The target is the EcoEI R protein C-terminal domain-containing protein from Oscillospiraceae, possibly just one domain of it.

Target sequence: MNAAKAAFSKYLNDVNLDSRQIYFVNQIVEYIVQNGMMKDLSVLQEPPFTDRGSIVEVFTDLSVWMGIRKVIEQVNANAVAA

Starting antibody Fv, with heavy (HC) and light (LC) chains each numbered sequentially: VH: DVQLQESGPSLVKPSQTLSLTCSVTGDSITRDYWSWIRKFPGNRLEYMGYVDYDGDTQYNPSLKSRISITRDTSKNQYYLDLNSVTTEDTATYYCANLSKEYWGQGTLVTVSA VL: DIVLTQSPATLSVTPGNSVSLSCRASQSVSNMLHWYQQKSHESPRLLIKAASVLVSGIPSRFSGSGSGTDFTLSINSVETEDFGMYFCQQYLDNHLTFGGGTKLEIK

Computed backbone of the complex, before any changes:
């Protein structure tokens, strides 16, 4: 839990995200806190993730998505090792 | 204006290491993701991997045993090394930043005895 | 690996006619799919982001649709400058993959 929030907090501080992207990332953090990890990315097409914009509208920039994917993969790996 | 330029040999012998340089001007490789992509004869594209803003890499699993992508932030350059090449590695190699849609011109590398 | 299968491999068309190009993913990629055009002797050019978002500066005769596993690139009233290779590319996971391509050629 703390590792997941810390990983995404570092990413948010080091990357210039807009408010919809920040909302989306916060929903990813909440999901991981509740479920331990996020292996199935298809969930991102459902509420609450889509409440402030669809995935298409939020992640049209490949570098932003690659960065979010990197953090998710780190968090998933840490969850398995724990 | 951002420009990417590939450089390196156009002919490499089998079993040798293919080494390419991408020189980036107009943007810093300390930000974003910097990729290598190749196009085979017959027009198939293959994503080879990237180096990112932290210097972390991600590689195509089919190449993972043979590929290395590195960078020199002081020269604003990043590199491809592909070990143990065969004639199947003959391709046009591109450096690219896909999120900003910057591509180099591409450089043809022929692997031939 | 997420495999992208494009069909047809070659599509012959008379300028002025409309075409559709197919890309099918081996597993859901959500809407994380790009379409590229590559003309002879050029670097690839991004046409469509995220399955359906037209890139600024790309002619409006290009459009994309689909999500999950089935995606379509449509070109209304093909022009002579449109001939070349078209690739789909998924970016759902960090092992990015391209489709095998469709060659659009003059009939």
């Amino acid at each position: 839990m703390n590792a997941a929030k810390a990983a995404f907090s570092k990413y948010l501080n080091d990357v210039n995200l807009d408010s919809r992207q920040i909302y989306f990332v916060n929903q990813i953090v909440e999901y991981i806190v509740q479920n331990g990890m996020m292996k199935d990315l298809s969930v991102l097409q459902e509420p609450p993730f889509t409440d402030r914009g669809s995935i298409v509208e939020v992640f049209t920039d490949l570098s932003v998505w690659m960065g979010i994917r990197k953090v998710i993969e780190q968090v998933n790996a840490n969850a398995v090792a724990a | 204006d951002v420009q990417l330029q590939e450089s390196g040999p156009s002919l490499v012998k089998p079993s040798q290491t293919l080494s390419l340089t991408c020189s980036v001007t107009g943007d810093s490789i300390t930000r974003d993701y910097w990729s290598w992509i190749r196009k085979f004869p017959g027009n198939r594209l293959e994503y080879m991997g990237y180096v990112d803003y932290d210097g972390d890499t991600q590689y195509n699993p089919s190449l993972k045993s043979r590929i290395s992508i590195t960078r020199d932030t002081s020269k604003n350059q990043y590199y491809l090394d592909l070990n143990s090449v065969t004639t199947e590695d003959t391709a046009t190699y591109y450096c690219a930043n896909l999120s900003k849609e910057y591509w180099g011109q591409g450089t043809l590398v022929t692997v031939s005895a | 690996d997420i495999v992208l299968t494009q069909s047809p491999a070659t599509l012959s068309v008379t300028p002025g006619n409309s075409v559709s190009l197919s890309c099918r993913a081996s597993q859901s990629v959500s809407n994380m799919l790009h379409w590229y055009q590559q003309k002879s002797h050029e670097s690839p050019r991004l046409l469509i982001k995220a399955a359906s978002v037209l890139v600024s500066g790309i002619p409006s005769r290009f459009s994309g649709s689909g999500s999950g596993t089935d995606f379509t690139l449509s070109i209304n009233s093909v022009e002579t400058e449109d001939f070349g290779m078209y690739f789909c590319q998924q970016y759902l996971d960090n092992h990015l993959t391209f489709g095998g391509g469709t060659k659009l050629e003059i009939k």

All structures and effects on binding described here are computed by a prediction model, not measured in a laboratory.

The first candidate is HC Y33F + LC S30G + LC N31Y. HC Tyr33 lies against target Ser63 and Met66 and hydrogen-bonds to the Gly67 backbone, while LC Ser30 bonds to target Gln45 and LC Asn31 touches Val56. The candidate outperforms the start in silico and becomes the current lead. Phe33 rests on target Met66 and Gly67, Gly30 only grazes Gln45, and the Tyr31 backbone bonds to Gln45. The hydroxyl at HC 33 appears dispensable, though no single edit can be credited.

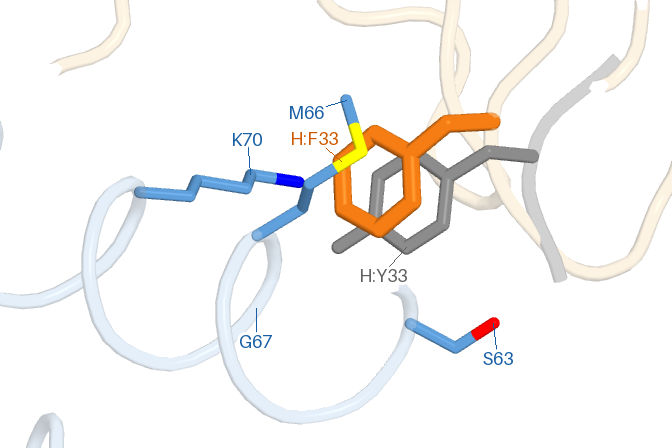
HC Y33F beside target Ser63, Met66, Gly67 and Lys70, with the old side chain gray, the new one orange and the target's residues blue. The close-ups each come from a single predicted structure, whose polar contacts are dashed; the text goes by what most predictions agree on, which may be fewer bonds.

LC L92M changes a CDR-L3 leucine that sits against target Leu41. The edit is expected to enhance affinity and is carried forward. Met92 keeps that contact, and its backbone hydrogen-bonds to target Trp65 and Arg69. A flexible, unbranched side chain may let the loop settle while still covering the leucine.

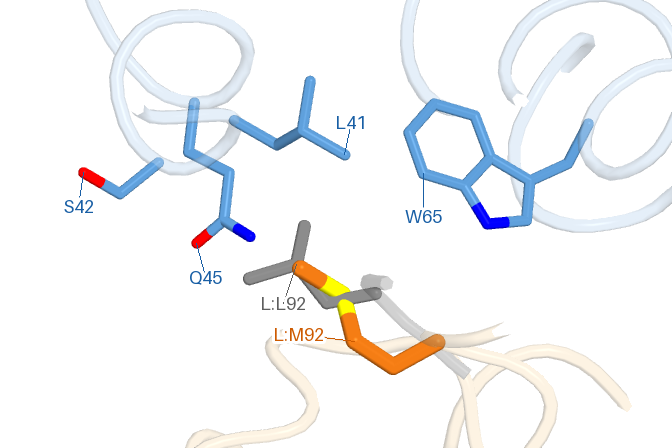
LC L92M with target Leu41, Ser42, Gln45 and Trp65.

Next comes HC F33L + LC Y91F + LC D93Y. HC Phe33 covers target Ser63, Met66 and Gly67. LC Tyr91 lies on target Phe59, Leu62 and Trp65, bonding to the Phe59 backbone and, through its own backbone, to Trp65; LC Asp93 just reaches Arg69. This candidate underperforms the current lead by a wide margin in silico. The model cannot place it reliably, so no contacts are available to explain the loss.

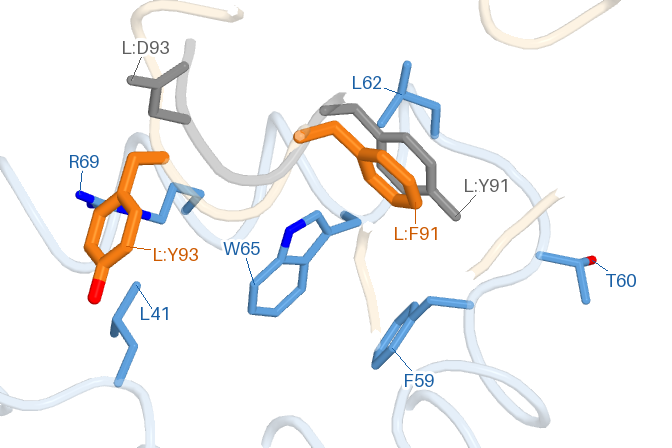
LC Y91F + LC D93Y with target Leu41, Phe59, Leu62, Trp65 and Arg69.

LC Y91S + LC N94D removes that same tyrosine ring and replaces an asparagine that hydrogen-bonds to target Glu73. The pair is expected to reduce affinity and is dropped. Ser91 makes only backbone bonds, to target Trp65 and Arg69. Asp94 forms a salt bridge with Arg69 but also sits near Glu73, where repulsion may outweigh the gain.

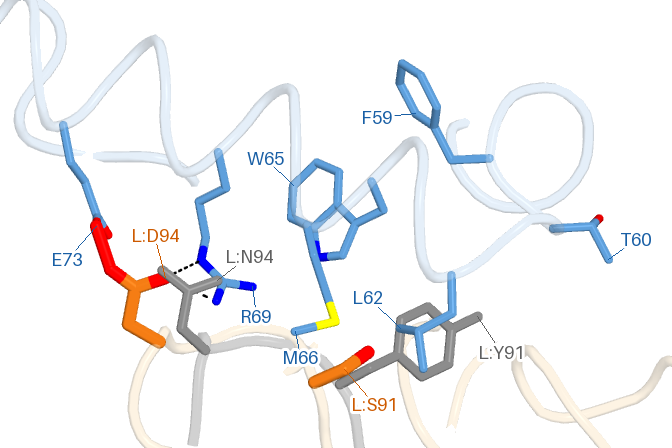
LC Y91S + LC N94D with target Phe59, Leu62, Trp65, Arg69 and Glu73.

In CDR-L1, LC M32Q alters a methionine lying across target Phe59 and Trp65. In silico, it underperforms the current lead. Gln32 touches only Trp65, and LC Tyr91 also loses Phe59. In this setting, a polar amide probably covers the aromatic patch less well than methionine does.

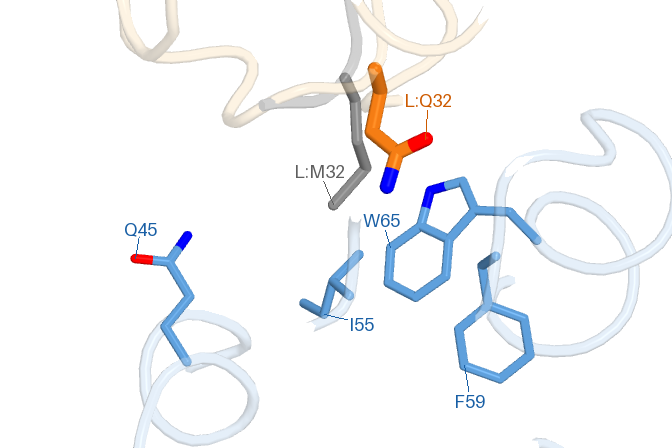
LC M32Q with target Gln45, Ile55, Phe59 and Trp65.

HC D52Q + LC G30L + LC Y31M involves both chains. HC Asp52 forms a salt bridge with target Lys70, LC Gly30 skims Gln45, and LC Tyr31 now has no stable partner. Enhanced affinity is expected, and this becomes the current lead. Leu30 fits against target Leu41, Ser42 and Gln45, Met31 reaches Phe59, and Gln52 touches Lys70 without a charge pair. The added nonpolar contact in CDR-L1 plausibly more than pays for the lost salt bridge.

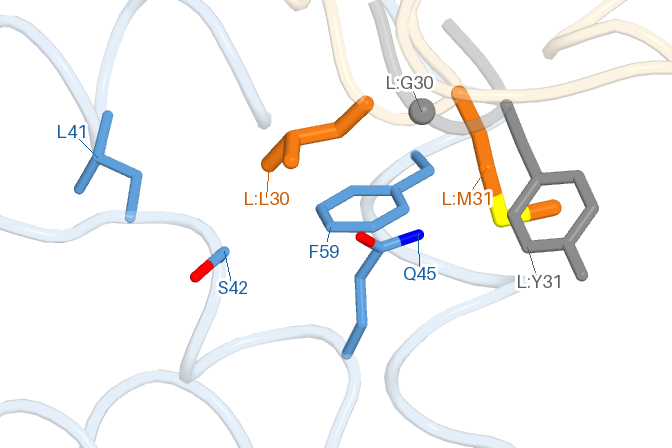
LC G30L + LC Y31M with target Leu41, Ser42, Gln45 and Phe59.

In HC F33V + HC Y53L + HC D54N, the outgoing Phe33 touches target Ser63 and Met66, Tyr53 spans Tyr11, Asp14 and Val15, and Asp54 brushes Lys70. The candidate underperforms in silico and is set aside. Val33 loses target Met66, Leu53 loses Tyr11, and Asn54 finds no lasting contact. The smaller side chains may lack the reach of the rings.

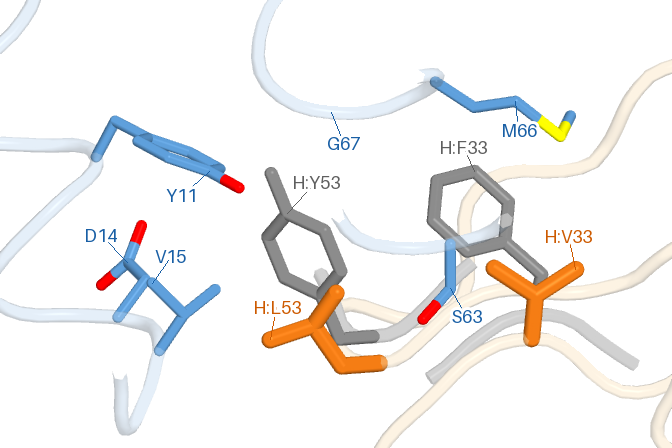
HC Y53L + HC F33V with target Tyr11, Asp14, Val15, Ser63, Met66 and Gly67.

HC Q52D + LC Y91S reverts the glutamine beside target Lys70 and again shortens the tyrosine that lies on Leu62 and Trp65 and bonds to the Phe59 backbone. The pair outperforms the current lead in silico and takes its place. Asp52 regains its salt bridge, HC Asp54 gains one with target Lys10 despite nearing Asp14, and Ser91 keeps the backbone bond to Trp65. Better charge pairing may explain the gain. The ring at LC 91 is evidently not essential here, which casts suspicion on LC N94D in the earlier pairing.

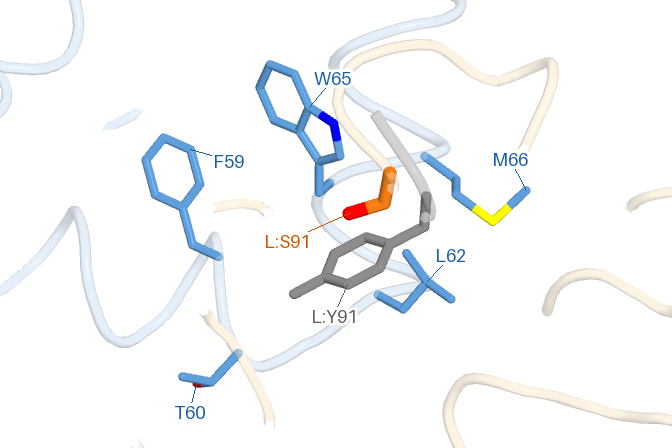
LC Y91S with target Phe59, Thr60, Leu62, Trp65 and Met66.

LC L30G + LC M32Q + LC K49S replaces the leucine on target Leu41, Ser42 and Gln45, the methionine on Phe59 and Trp65, and a framework lysine on Thr60. Affinity is expected to be sharply reduced. Gly30 offers only a backbone bond to target Gln45, Gln32 touches only Trp65, and Ser49 has no regular partner. The antibody shifts, and HC Tyr53 leaves target Asp14 and Val15, suggesting that LC packing helps position both chains.

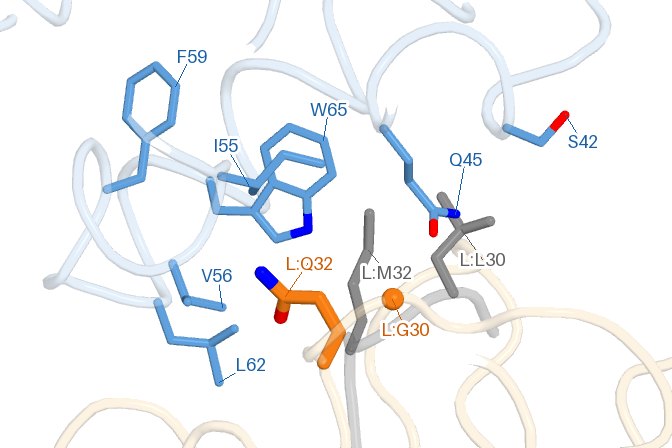
LC M32Q + LC L30G with target Ser42, Gln45, Ile55, Phe59 and Trp65.

LC L30G + LC M32Q changes the same two CDR-L1 contacts while leaving LC Lys49 on target Thr60. It underperforms the current lead in silico, though less severely. Gln32 now touches both target Phe59 and Trp65 and bonds to the Phe59 backbone, but Gly30 hardly reaches Gln45, and HC Tyr53 loses Tyr11, Asp14 and Val15. The missing leucine is a likely cause.

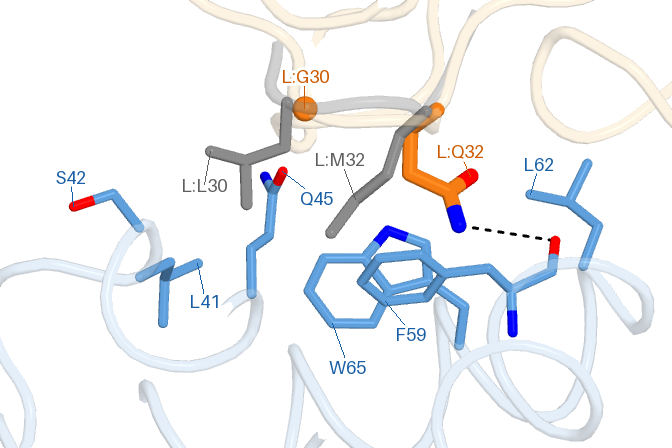
LC M32Q + LC L30G with target Leu41, Ser42, Gln45, Phe59 and Trp65.

LC M32Q + LC K49S + LC N94D revisits the residues on target Phe59, Trp65 and Thr60, along with Asn94, which now touches Met66 and Arg69 and bonds to the Met66 backbone. The combination is expected to reduce affinity. Gln32 retains both aromatic partners, but Ser49 makes only glancing contact, and Asp94 trades the asparagine's contacts for a place near target Glu73. Repulsion may again contribute.

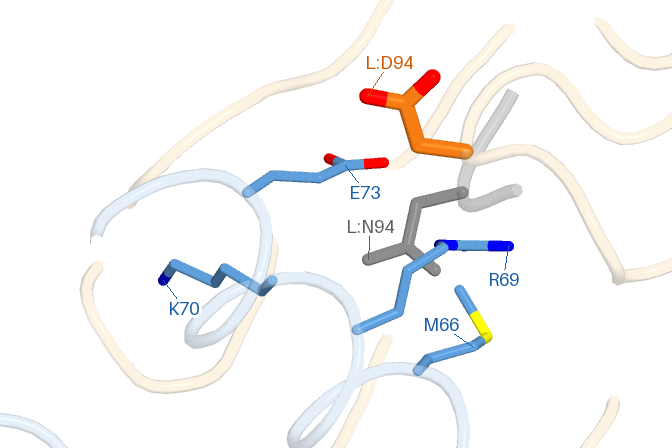
LC N94D with target Met66, Arg69, Lys70 and Glu73.

The next candidate is HC S99Y + LC M32A + LC L96I. In CDR-H3, Ser99 hydrogen-bonds to target Asp61 and Ser63 and touches Leu62; LC Met32 covers Phe59 and Trp65, and LC Leu96 meets Met66. In silico, it underperforms badly. Tyr99 lies on target Leu62, Ser63 and Met66 without the hydrogen bonds, Ala32 loses Trp65, and Ile96 scarcely meets Met66. The added bulk apparently cannot make up for these losses.

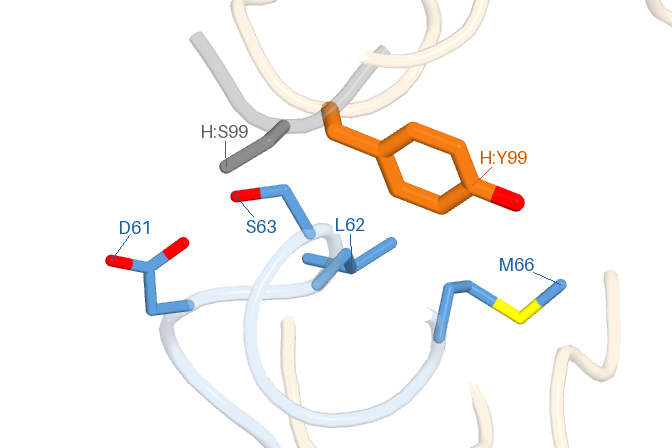
HC S99Y with target Asp61, Leu62, Ser63 and Met66.

LC L30G alone removes the side chain resting on target Leu41, Ser42 and Gln45. A large reduction in affinity is expected. Gly30 is left grazing Gln45, while HC Tyr53 loses target Asp14 and Val15 and HC Ser99 loses its bond to Asp61. Because the edit is isolated, it shows that this lead depends on Leu30, probably as an anchor for the wider interface.

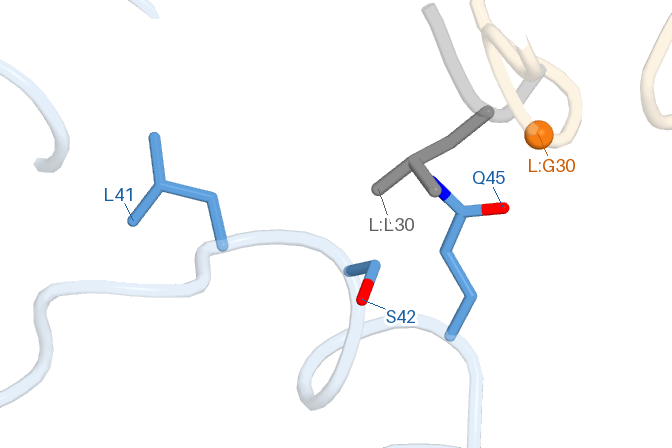
LC L30G with target Leu41, Ser42 and Gln45.

HC D56Y + LC M32W + LC M92L replaces an aspartate paired with target Lys70, the methionine on Phe59 and Trp65, and the methionine on Leu41. Predicted affinity is about unchanged, so the current lead stays. Tyr56 leans on target Lys70, Trp32 adds Ile55 to its aromatic contacts, and Leu92 keeps Leu41 and makes backbone bonds to Trp65 and Arg69. Extra packing may offset the lost salt bridge and weaker hydrogen bonding by HC Ser99. Those backbone bonds at LC 92 clearly do not require methionine.

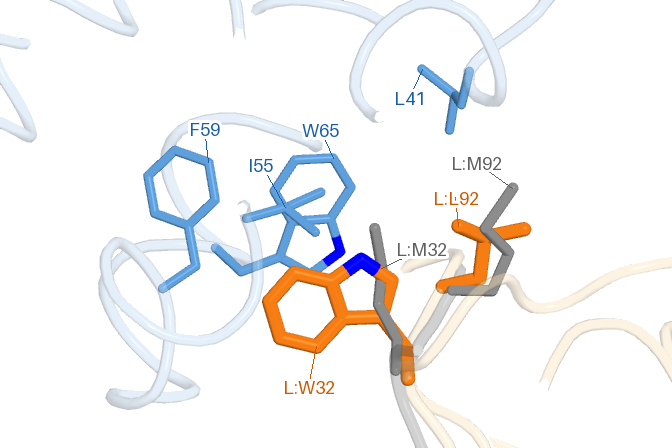
LC M92L + LC M32W with target Leu41, Ile55, Phe59 and Trp65.

In CDR-H2, HC Y50I + HC D52L exchanges the ring on target Met66 and an aspartate paired with Lys70. The candidate strongly underperforms in silico. Both new side chains touch the same partners, but the Asp52 salt bridge disappears, as does the one between HC Asp54 and target Lys10. Leucine may suit the lysine less well than either aspartate or polar glutamine, although losing the ring could matter too.

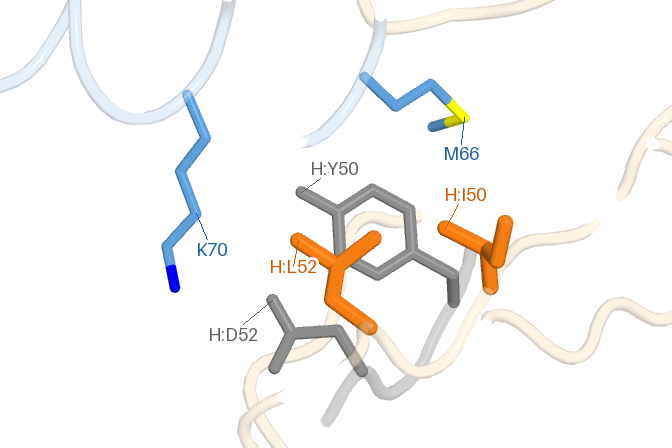
HC Y50I + HC D52L with target Met66 and Lys70.

HC K100G + LC M31Y + LC K49S alters a CDR-H3 lysine with no persistent target contact, the methionine on target Phe59, and the lysine on Thr60. It is expected to reduce affinity greatly. Tyr31 and Ser49 keep those partners, Ser49 adds a bond to the Thr60 backbone, and Gly100 still makes no lasting contact, so the edited sites explain little. Neighboring HC Ser99, however, loses target Leu62 and its side-chain bonds to Asp61 and Ser63, perhaps because glycine loosens the loop.

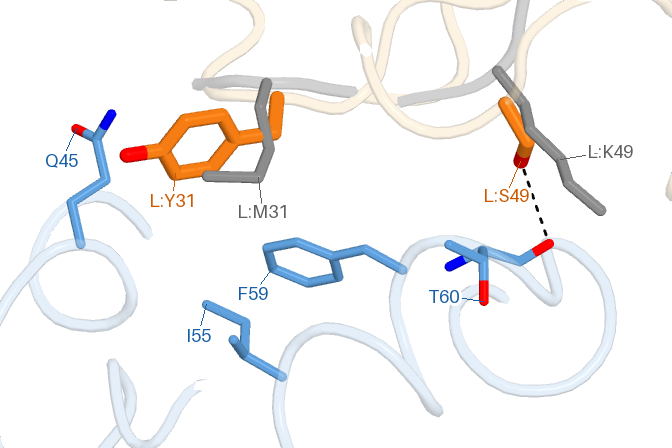
LC M31Y + LC K49S with target Gln45, Ile55, Phe59 and Thr60.

LC M32Q + LC D93S changes the methionine on target Phe59 and Trp65 and the aspartate at the edge of Arg69. The pair performs on a par with the current lead in silico and is not adopted. Gln32 keeps both aromatic contacts and bonds to the target Phe59 backbone, while the Ser93 backbone bonds to Arg69. These bonds may balance HC Tyr53's loss of target Asp14 and Val15, so the cost of glutamine seems to depend on its surroundings.

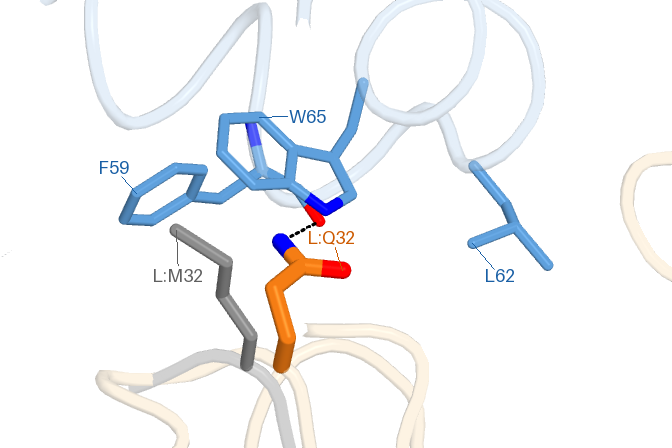
LC M32Q with target Phe59, Leu62 and Trp65.

The best design overall is the lead formed by HC Q52D + LC Y91S. Relative to the start it carries HC Y33F + LC S30L + LC N31M + LC Y91S + LC L92M, and it far outperforms the start in silico, with a confidently predicted interface.

Final sequence: VH: DVQLQESGPSLVKPSQTLSLTCSVTGDSITRDFWSWIRKFPGNRLEYMGYVDYDGDTQYNPSLKSRISITRDTSKNQYYLDLNSVTTEDTATYYCANLSKEYWGQGTLVTVSA VL: DIVLTQSPATLSVTPGNSVSLSCRASQSVLMMLHWYQQKSHESPRLLIKAASVLVSGIPSRFSGSGSGTDFTLSINSVETEDFGMYFCQQSMDNHLTFGGGTKLEIK

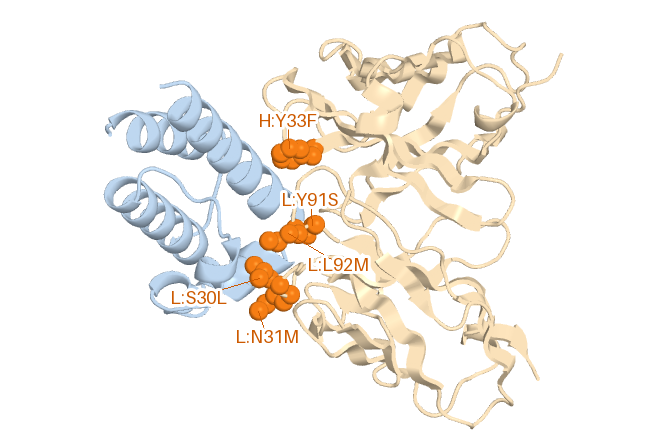
The whole final complex, with the target pale blue, the binder pale orange and the side chains that differ from the start as orange spheres.

Against this target, the predictions favor nonpolar LC side chains on the helical surface around Leu41, Phe59 and Trp65. Leucine at LC 30 has the clearest support. Methionine at LC 92 and LC 32 is also favored in single edits, although alternatives are tolerated in some combinations. LC Met31 adds contact with target Phe59, while LC 91 can be small, since its bond to Trp65 comes from the backbone.

On the HC side, the predictions favor rings at positions 33 and 50 over target Met66 and at 53 over Tyr11, Asp14 and Val15. They also favor aspartates at HC 52, 54 and 56 around target Lys70 and Lys10, and a small hydrogen-bonding serine at HC 99 beside Asp61 and Ser63. These preferences rest on combined edits and are less certain.

The change most clearly to avoid is glycine at LC 30 in place of leucine. Acid at LC 94 near target Glu73, serine at LC 49, leucine at HC 52, tyrosine at HC 99 and glycine at HC 100 appear only in candidates that underperform in silico, though none is tested alone.